# A nanobody against a deazaflavin-dependent oxidoreductase

The target was a nitroreductase family deazaflavin-dependent oxidoreductase from the Terrabacteria group. Its site combined helical, strand and loop residues. Nothing here was measured: every structure and outcome is a computed prediction.

Target sequence: MPGDASDLGALAGVAIVRLTTIGRRTRRPRTVELWFAYHEGHIYLLGHPESNWVKNVSANPRVTLEMDDVTFEGAARLADSKRTQVYTLFQRKYGADQVSYWYGGEGAQRLAIEIVLQLAAH

Starting nanobody: QVQLVESGGGLVQTGDSLRLSCAASGRTVSTASMGWFRQAPGKERELVAAISGSGDDTYYADFAKGRFTISRDNAKNMLYLRMSSLKPEDTAVYYCAANRYRLPSFKAEFYKYWGQGTQVTVSS

Backbone model:
């Protein structure tokens, strides 16, 4: 079901998002499960530059996000200047141990991706 | 809907081994990440170990590393925790937990489904 602004804040605590991107070569939807953080109206993701979903959003920034059965549409953009802030948001949400375990800890080369949502009118 | 039932708890002595089992039933159980949590009296529920939906990725709390092994059998919808070198501080109710997602979580608040718990008591 389409999401609006009142849903987004309530969904900040949901464990994962299902991100749908358009395959850069196939032009077909591709869906992955990702951890995410919510901050000030935006969704933040961490991704390895070589991952397919990061490459897909670089070619076509339009995405669909699903959090706990609520669907949002939006556009991905690089948020490199916010990378440290995004790691801190992830550490607050998931814990430093989980972030270190999955993202390789010190020196990990994850890109911060900001999703600007197009919220449904209510 | 997912139902989880733990078994295998009991009273053991310091140094003993014990295997806990969790029988899972319901939709999409074989794709769900799972975990073991424990709760001692007066303490908050804490992660013991987590495992991805496929079983390929595991994580252990520091106190469990080297002593406990999480595993799953997706054909039988079973989750296991083998505990060895048990100590009195391992005394707790142990809970099986599951998500609707393949990625495991380390915090109890992210698990949607829980069993009733099984008591493990380790005497000195």
């Amino acid at each position: 079901m389409p999401g609006d602004a009142s849903d987004l804040g309530a969904l900040a605590g949901v464990a994962i998002v299902r991100l749908t991107t358009i395959g850069r070569r196939t032009r077909r939807p591709r869906t992955v499960e990702l951890w995410f953080a919510y901050h000030e109206g935006h969704i933040y993701l961490l991704g390895h530059p070589e991952s397919n979903w990061v490459k897909n959003v670089s070619a076509n920034p339009r995405v669909t996000l699903e959090m706990d059965d609520v669907t949002f549409e939006g556009a991905a953009r690089l948020a490199d200047s916010k990378r440290t802030q995004v790691y801190t948001l992830f550490q607050r949400k998931y814990g430093a141990d989980q972030v270190s375990y999955w993202y390789g800890g010190e020196g990990a080369q994850r890109l911060a991706i900001e999703i600007v949502l197009q919220l449904a009118a209510h | 809907q997912v139902q989880l039932v733990e078994s295998g708890g009991g009273l053991v002595q310091t140094g003993d081994s014990l295997r806990l089992s969790c029988a899972a039933s319901g939709r999409t159980v074989s794709t769900a990440s799972m975990g073991w949590f424990r709760q001692a009296p007066g303490k908050e529920r804490e992660l013991v170990a987590a495992i991805s939906g496929s079983g390929d990725d595991t994580y252990y709390a520091d106190f469990a590393k080297g002593r406990f092994t999480i595993s799953r059998d997706n054909a039988k919808n079973m989750l296991y925790l083998r505990m060895s070198s048990l100590k009195p501080e391992d005394t707790a109710v142990y809970y099986c937990a599951a998500n609707r997602y393949r990625l495991p979580s380390f915090k109890a608040e992210f698990y949607k489904y829980w069993g009733q718990g099984t008591q493990v008591t380790v005497s000195s």

Residues are numbered sequentially along each chain, without an antibody numbering scheme, and all mutations belong to the nanobody. Initially, its CDR2 loop lay against target Tyr101 and Trp102, while CDR3 reached from target Ile16 and Glu33–Trp35 across to Lys93 and Tyr94. Each candidate was made from, and compared with, the current lead, at first the starting nanobody.

## CDR3 and the target strand

Leu103Ile scored below the current lead. Leucine had packed against target Ile16, Glu33, Leu34 and Trp35. Isoleucine, which branches closer to the backbone, lost Ile16, the likely cost in this setting.

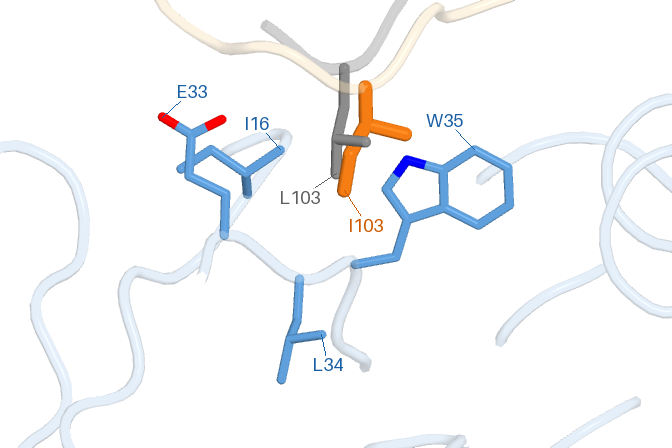
Leu103Ile beside target Ile16, Glu33, Leu34 and Trp35, with the old side chain gray, the new one orange and target residues blue. Each close-up shows one of several predicted models, with close polar atoms joined by dashes; the description keeps to bonds found in a majority of the models.

Tyr101Thr/Phe106Ile was far inferior by the score and had no reliable binding pose. Binder Tyr101 had touched target Ile16, and Phe106 had covered target Asp97, Gln98 and Tyr101. Losing both rings may have left too little packing surface.

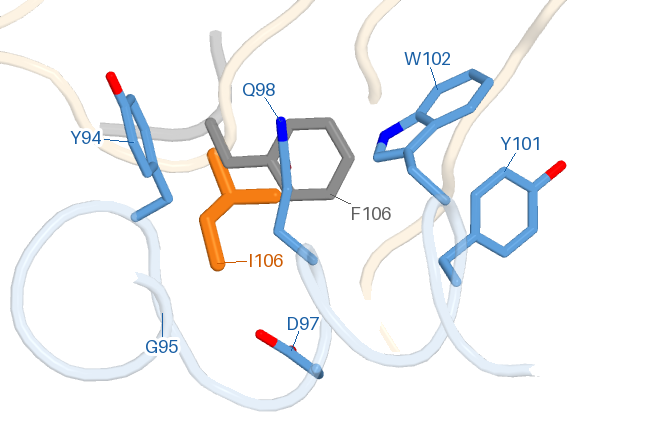
Phe106Ile near target Asp97, Gln98, Tyr101 and Trp102.

Tyr101His/Ser105Val scored above the current lead and replaced it. Histidine kept target Ile16 and added Ala15, while valine, more hydrophobic than serine, only grazed Ala15, Ile16, Trp35 and Tyr94. Backbone hydrogen bonds appeared from binder Leu103 to target Glu33 and from Pro104 to Trp35. The pair may have seated the loop better against the strand.

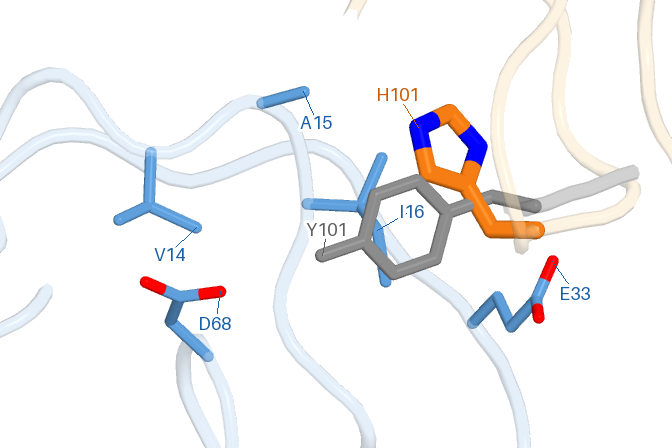
Tyr101His near target Ala15, Ile16 and Glu33.

## Packing around the target's tryptophans

With Tyr59Val/Phe106Gly, the score fell far below the current lead's. Valine lost tyrosine's hydrogen bond and packing with target Gln98. Glycine made a backbone bond to Gln98 but gave up the ring that now lay against target Trp35, Gln98 and Trp102. Binder Leu103 and Pro104 also lost Trp35, suggesting a wider loosening.

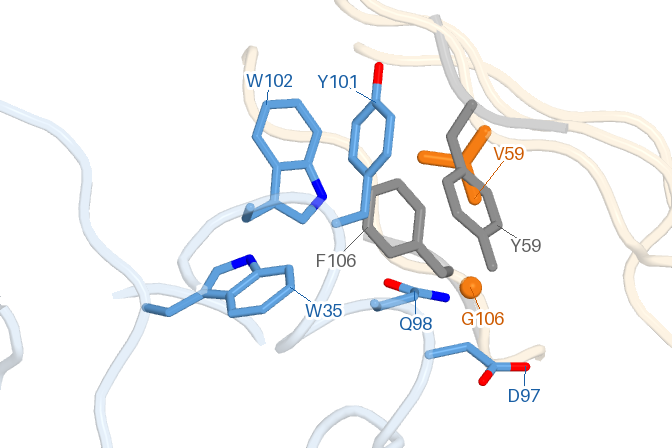
Tyr59Val/Phe106Gly near target Trp35, Gln98, Tyr101 and Trp102.

Leu103Trp/Phe110Leu was inferior by the score. Tryptophan, perhaps too bulky, abandoned leucine's contacts for target Trp102 alone, and Leu110 kept target Lys93 and Tyr94 but lost Ala15. The backbone bonds from binder 103 and 104 to the strand region disappeared too.

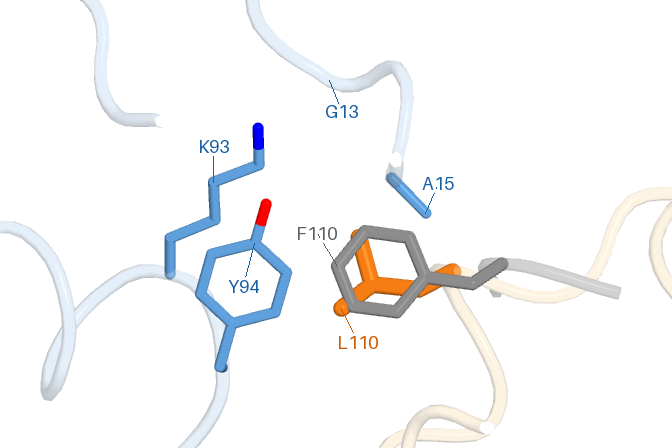
Phe110Leu beside target Ala15, Lys93 and Tyr94.

Thr58Leu/Val105Gly scored far below the current lead, and no dependable pose emerged. Thr58 had bonded through its backbone to target Tyr101, while Val105 had made only glancing contacts. Glycine may have made CDR3 too flexible, although this pair could not separate the two effects.

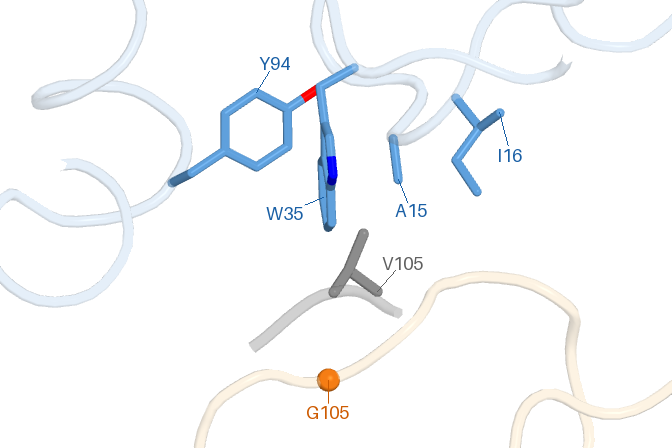
Val105Gly near target Ala15, Ile16, Trp35 and Tyr94.

Leu103Glu/Pro104Val was also far inferior by the score, its placement uncertain. It put a negative charge where leucine had met hydrophobic residues and target Glu33, and removed the rigid proline that packed against target Trp102. Either could have disrupted the fit.

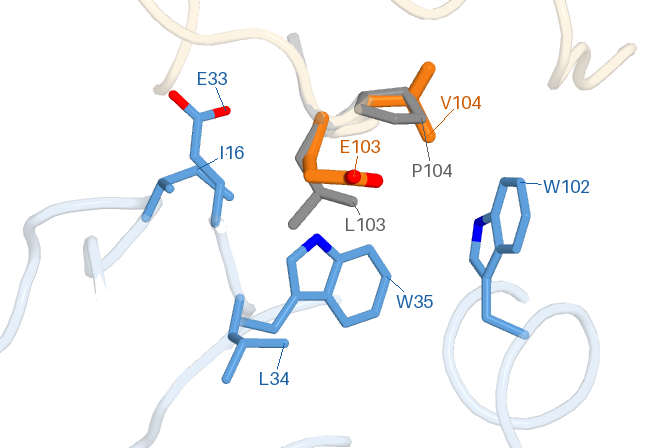
Leu103Glu/Pro104Val near target Ile16, Glu33, Trp35 and Trp102.

## The center and flanks of CDR3

Arg102Tyr/Phe110Tyr scored far below the current lead and could not be placed with confidence. Arg102 had made a backbone bond to target Glu33, and Phe110 had nestled against target Ala15, Lys93 and Tyr94. An added hydroxyl might be hard to accommodate there, but neither mutation was tested alone.

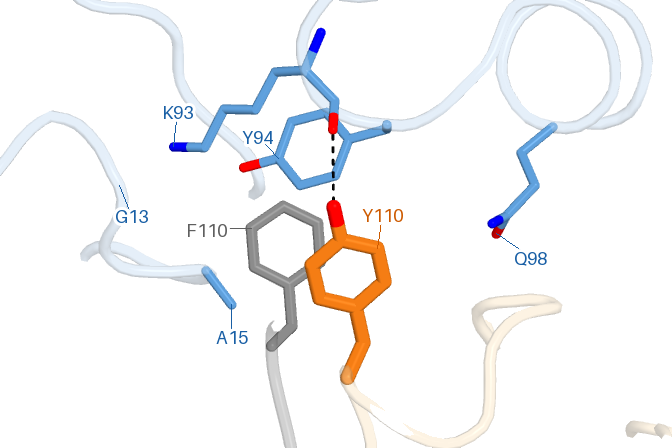
Phe110Tyr near target Ala15, Lys93 and Tyr94.

For Tyr59Arg/Leu103Met, the score was below the current lead's. Arginine preserved tyrosine's contacts with target Gln98 and Tyr101. Methionine kept Ile16, Trp35 and the backbone bond but no longer packed on Glu33 or Leu34, suggesting that an unbranched chain filled this space less well.

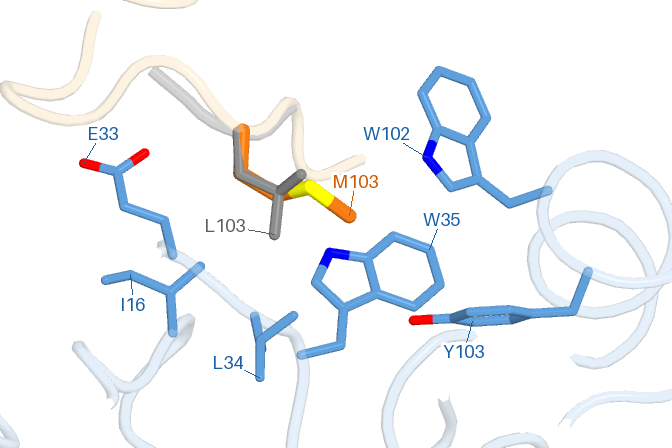
Leu103Met beside target Ile16, Glu33, Leu34 and Trp35.

Leu103Ile/Pro104Gly was inferior by the score. Both backbone bonds survived, but isoleucine lost target Trp35 and glycine lost proline's contact with target Trp102. Those bonds apparently could not make up for thinner packing.

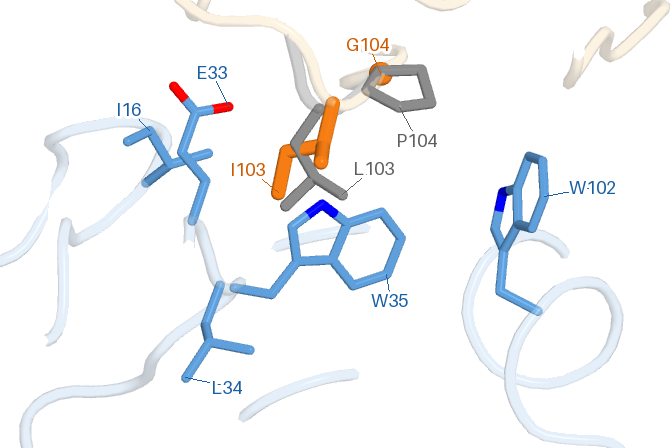
Leu103Ile/Pro104Gly near target Ile16, Trp35 and Trp102.

His101Tyr/Phe110Trp scored below the current lead. Tyrosine traded target Ala15 for Arg18 and Glu33, and tryptophan added a hydrogen bond to the target Gly13 backbone. However, binder Pro104 lost its bond to Trp35, and Lys107 lost its hold on Arg92 and Tyr94. The larger rings may have displaced their neighbors.

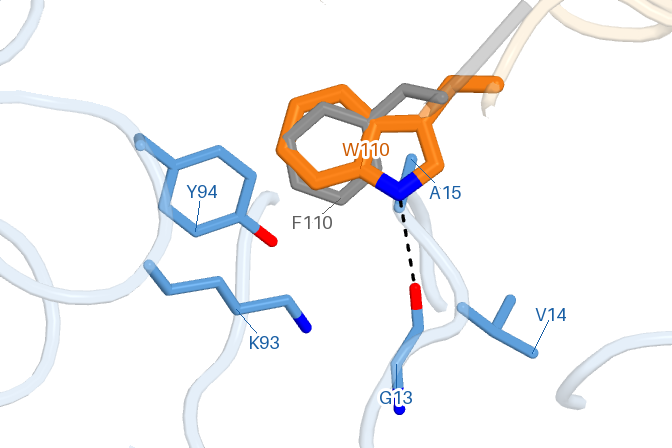
Phe110Trp near target Gly13, Ala15, Lys93 and Tyr94.

By the score, Asp57Asn/Lys107Tyr was far inferior. Asparagine still touched target Trp102. Tyrosine packed against target Tyr94 and Gly95 but lost lysine's hydrogen bonds to the Arg92 and Lys93 backbone, whose carbonyls probably suit a flexible, positively charged donor. The bond from binder Pro104 to Trp35 also vanished.

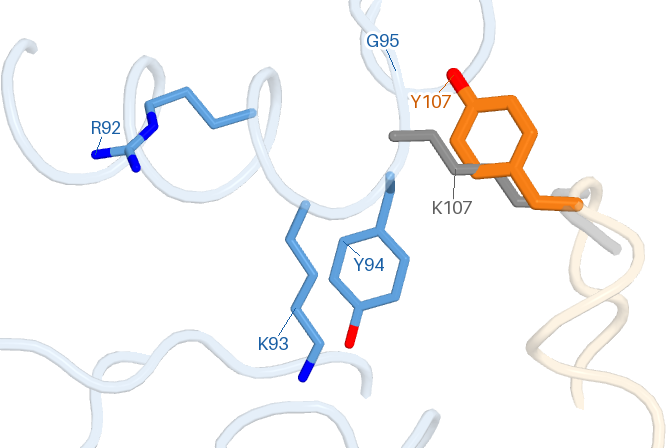
Lys107Tyr near target Arg92, Lys93, Tyr94 and Gly95.

## Contacts around target Glu33

His101Tyr/Arg102Ser scored below the current lead. Tyrosine again lost target Ala15 but reached Arg18, Glu33 and the Asp68 backbone. Serine added a hydrogen bond to Glu33, and binder Arg100 formed a salt bridge with Asp68. These mostly richer contacts did not explain the outcome.

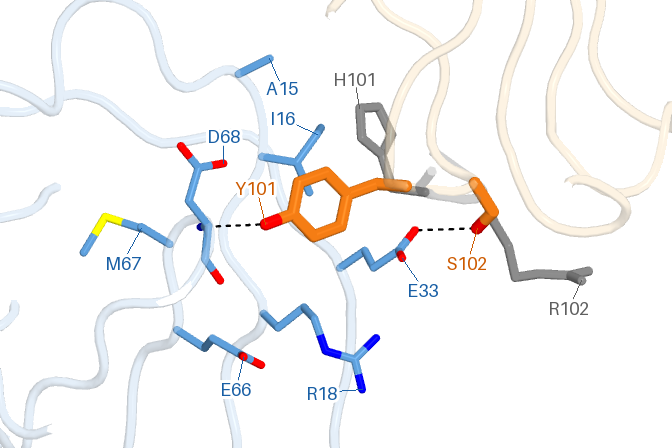
His101Tyr/Arg102Ser near target Ile16, Arg18, Glu33 and Asp68.

Tyr59Phe/Leu103Arg was far inferior by the score. Without a hydroxyl, Phe59 lost the hydrogen bond to target Gln98. Arginine reached target Tyr103 but gave up Glu33 and Leu34, and binder Pro104 lost its bond to Trp35. A long, charged chain seemed ill suited to this largely nonpolar spot.

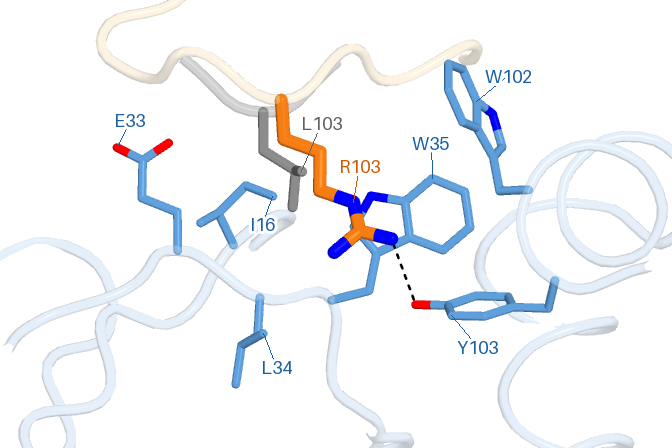
Leu103Arg near target Ile16, Glu33, Trp35 and Tyr103.

Arg102Asn scored above the current lead and was carried forward. Both residues made the same backbone bond to target Glu33, so the contacts left the gain unexplained. Asparagine may simply have favored the loop's bound shape.

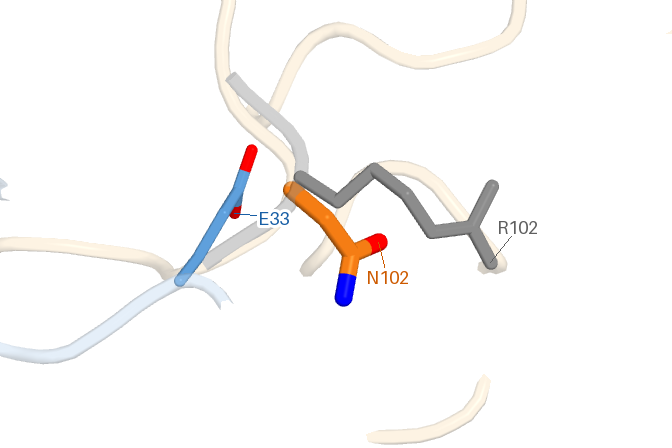
Arg102Asn beside target Glu33.

## The surface around target Trp35

Asp57His/Leu103Ile was superior by the score and became the current lead. Histidine, like aspartate, packed against target Trp102. This time isoleucine kept all of leucine's contacts and added Trp102. Binder Val105 and Phe106 gained packing on Trp35, although His101, Val105 and Phe106 lost Ala15, Tyr94 and Asp97, respectively. Isoleucine's fit apparently depended on its neighbors, and neither mutation could be credited alone.

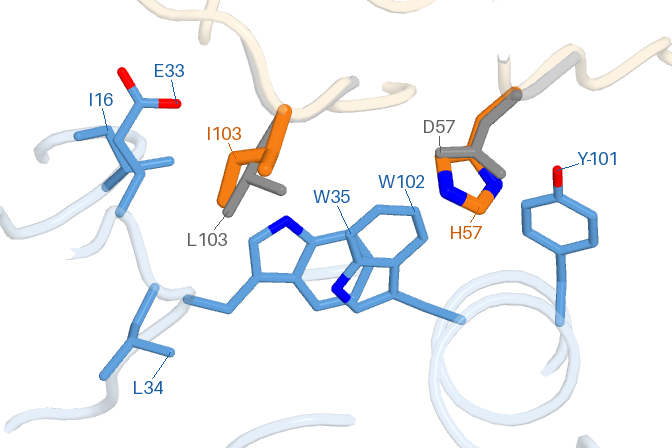
Asp57His/Leu103Ile near target Ile16, Trp35, Tyr101 and Trp102.

Val105Gly on its own scored far below the current lead, leaving no credible pose. Valine had by now packed against target Ala15 and Trp35. Glycine removed that hydrophobic surface and probably loosened the loop, which may also explain the earlier Thr58Leu/Val105Gly result.

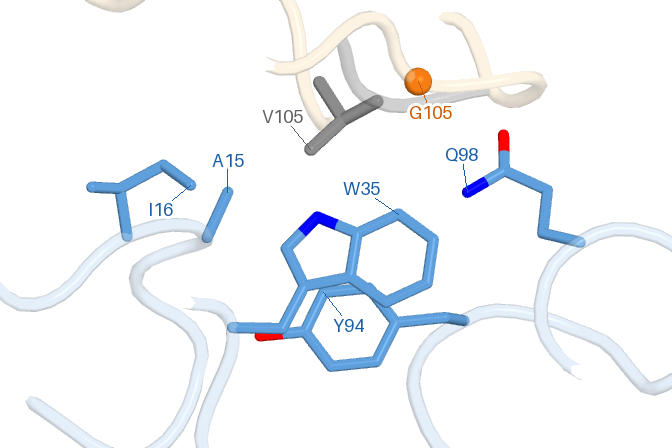
Val105Gly beside target Ala15, Ile16 and Trp35.

Asn102Val/Val105Thr was far inferior by the score. Val102 kept the backbone bond to target Glu33, but threonine, valine's polar look-alike, only brushed Ala15, Ile16 and Trp35. Binder Ile103 lost Trp35, and binder Asp62 came close to the like-charged target Asp97. Weaker packing and repulsion may both have contributed.

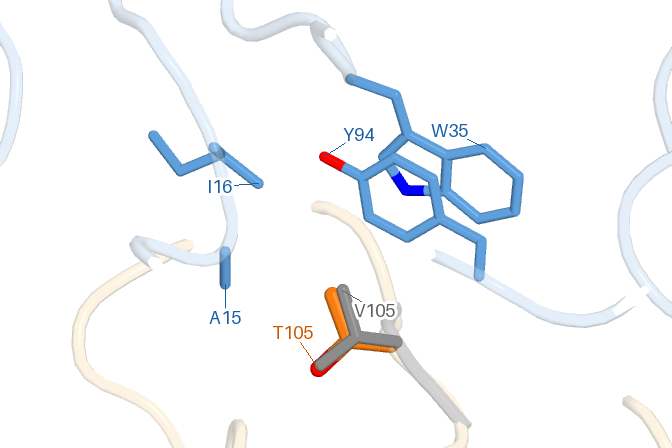
Val105Thr near target Ala15, Ile16 and Trp35.

## The interface as a whole

The best design carried Asp57His/Tyr101His/Arg102Asn/Leu103Ile/Ser105Val. It scored far above the starting nanobody, and its interface was predicted with confidence.

Final nanobody: QVQLVESGGGLVQTGDSLRLSCAASGRTVSTASMGWFRQAPGKERELVAAISGSGDHTYYADFAKGRFTISRDNAKNMLYLRMSSLKPEDTAVYYCAANRHNIPVFKAEFYKYWGQGTQVTVSS

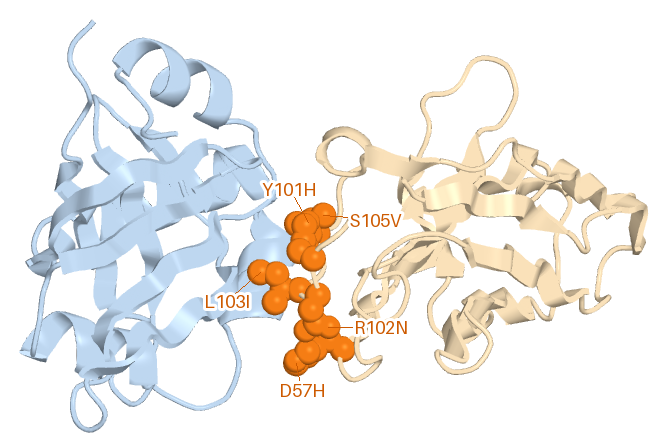
The final complex, with the target pale blue, the nanobody pale orange and side chains that differ from the start shown as orange spheres.

The predictions favored a CDR3 whose backbone bonded to target Glu33 and Trp35 through positions 102–104, with histidine at 101 and asparagine at 102. Around target Trp35 and Trp102, they favored close nonpolar packing: leucine or, with suitable neighbors, isoleucine at 103, proline at 104, valine at 105 and phenylalanine at 106. Lys107 and Phe110 held target Lys93 and Tyr94, and Lys112 paired with Asp68. In CDR2, His57 met target Trp102, the Thr58 backbone bonded to target Tyr101, and Tyr59 offered both a ring and a hydrogen bond to Gln98.

The clearest thing to avoid was glycine at 105. With less certainty, because the mutations came in pairs, the predictions also disfavored charge or great bulk at 103, loss of the rings at 104 and 106, and replacement of Lys107 or Phe110. Extra peripheral hydrogen bonds did not by themselves ensure a better predicted binder.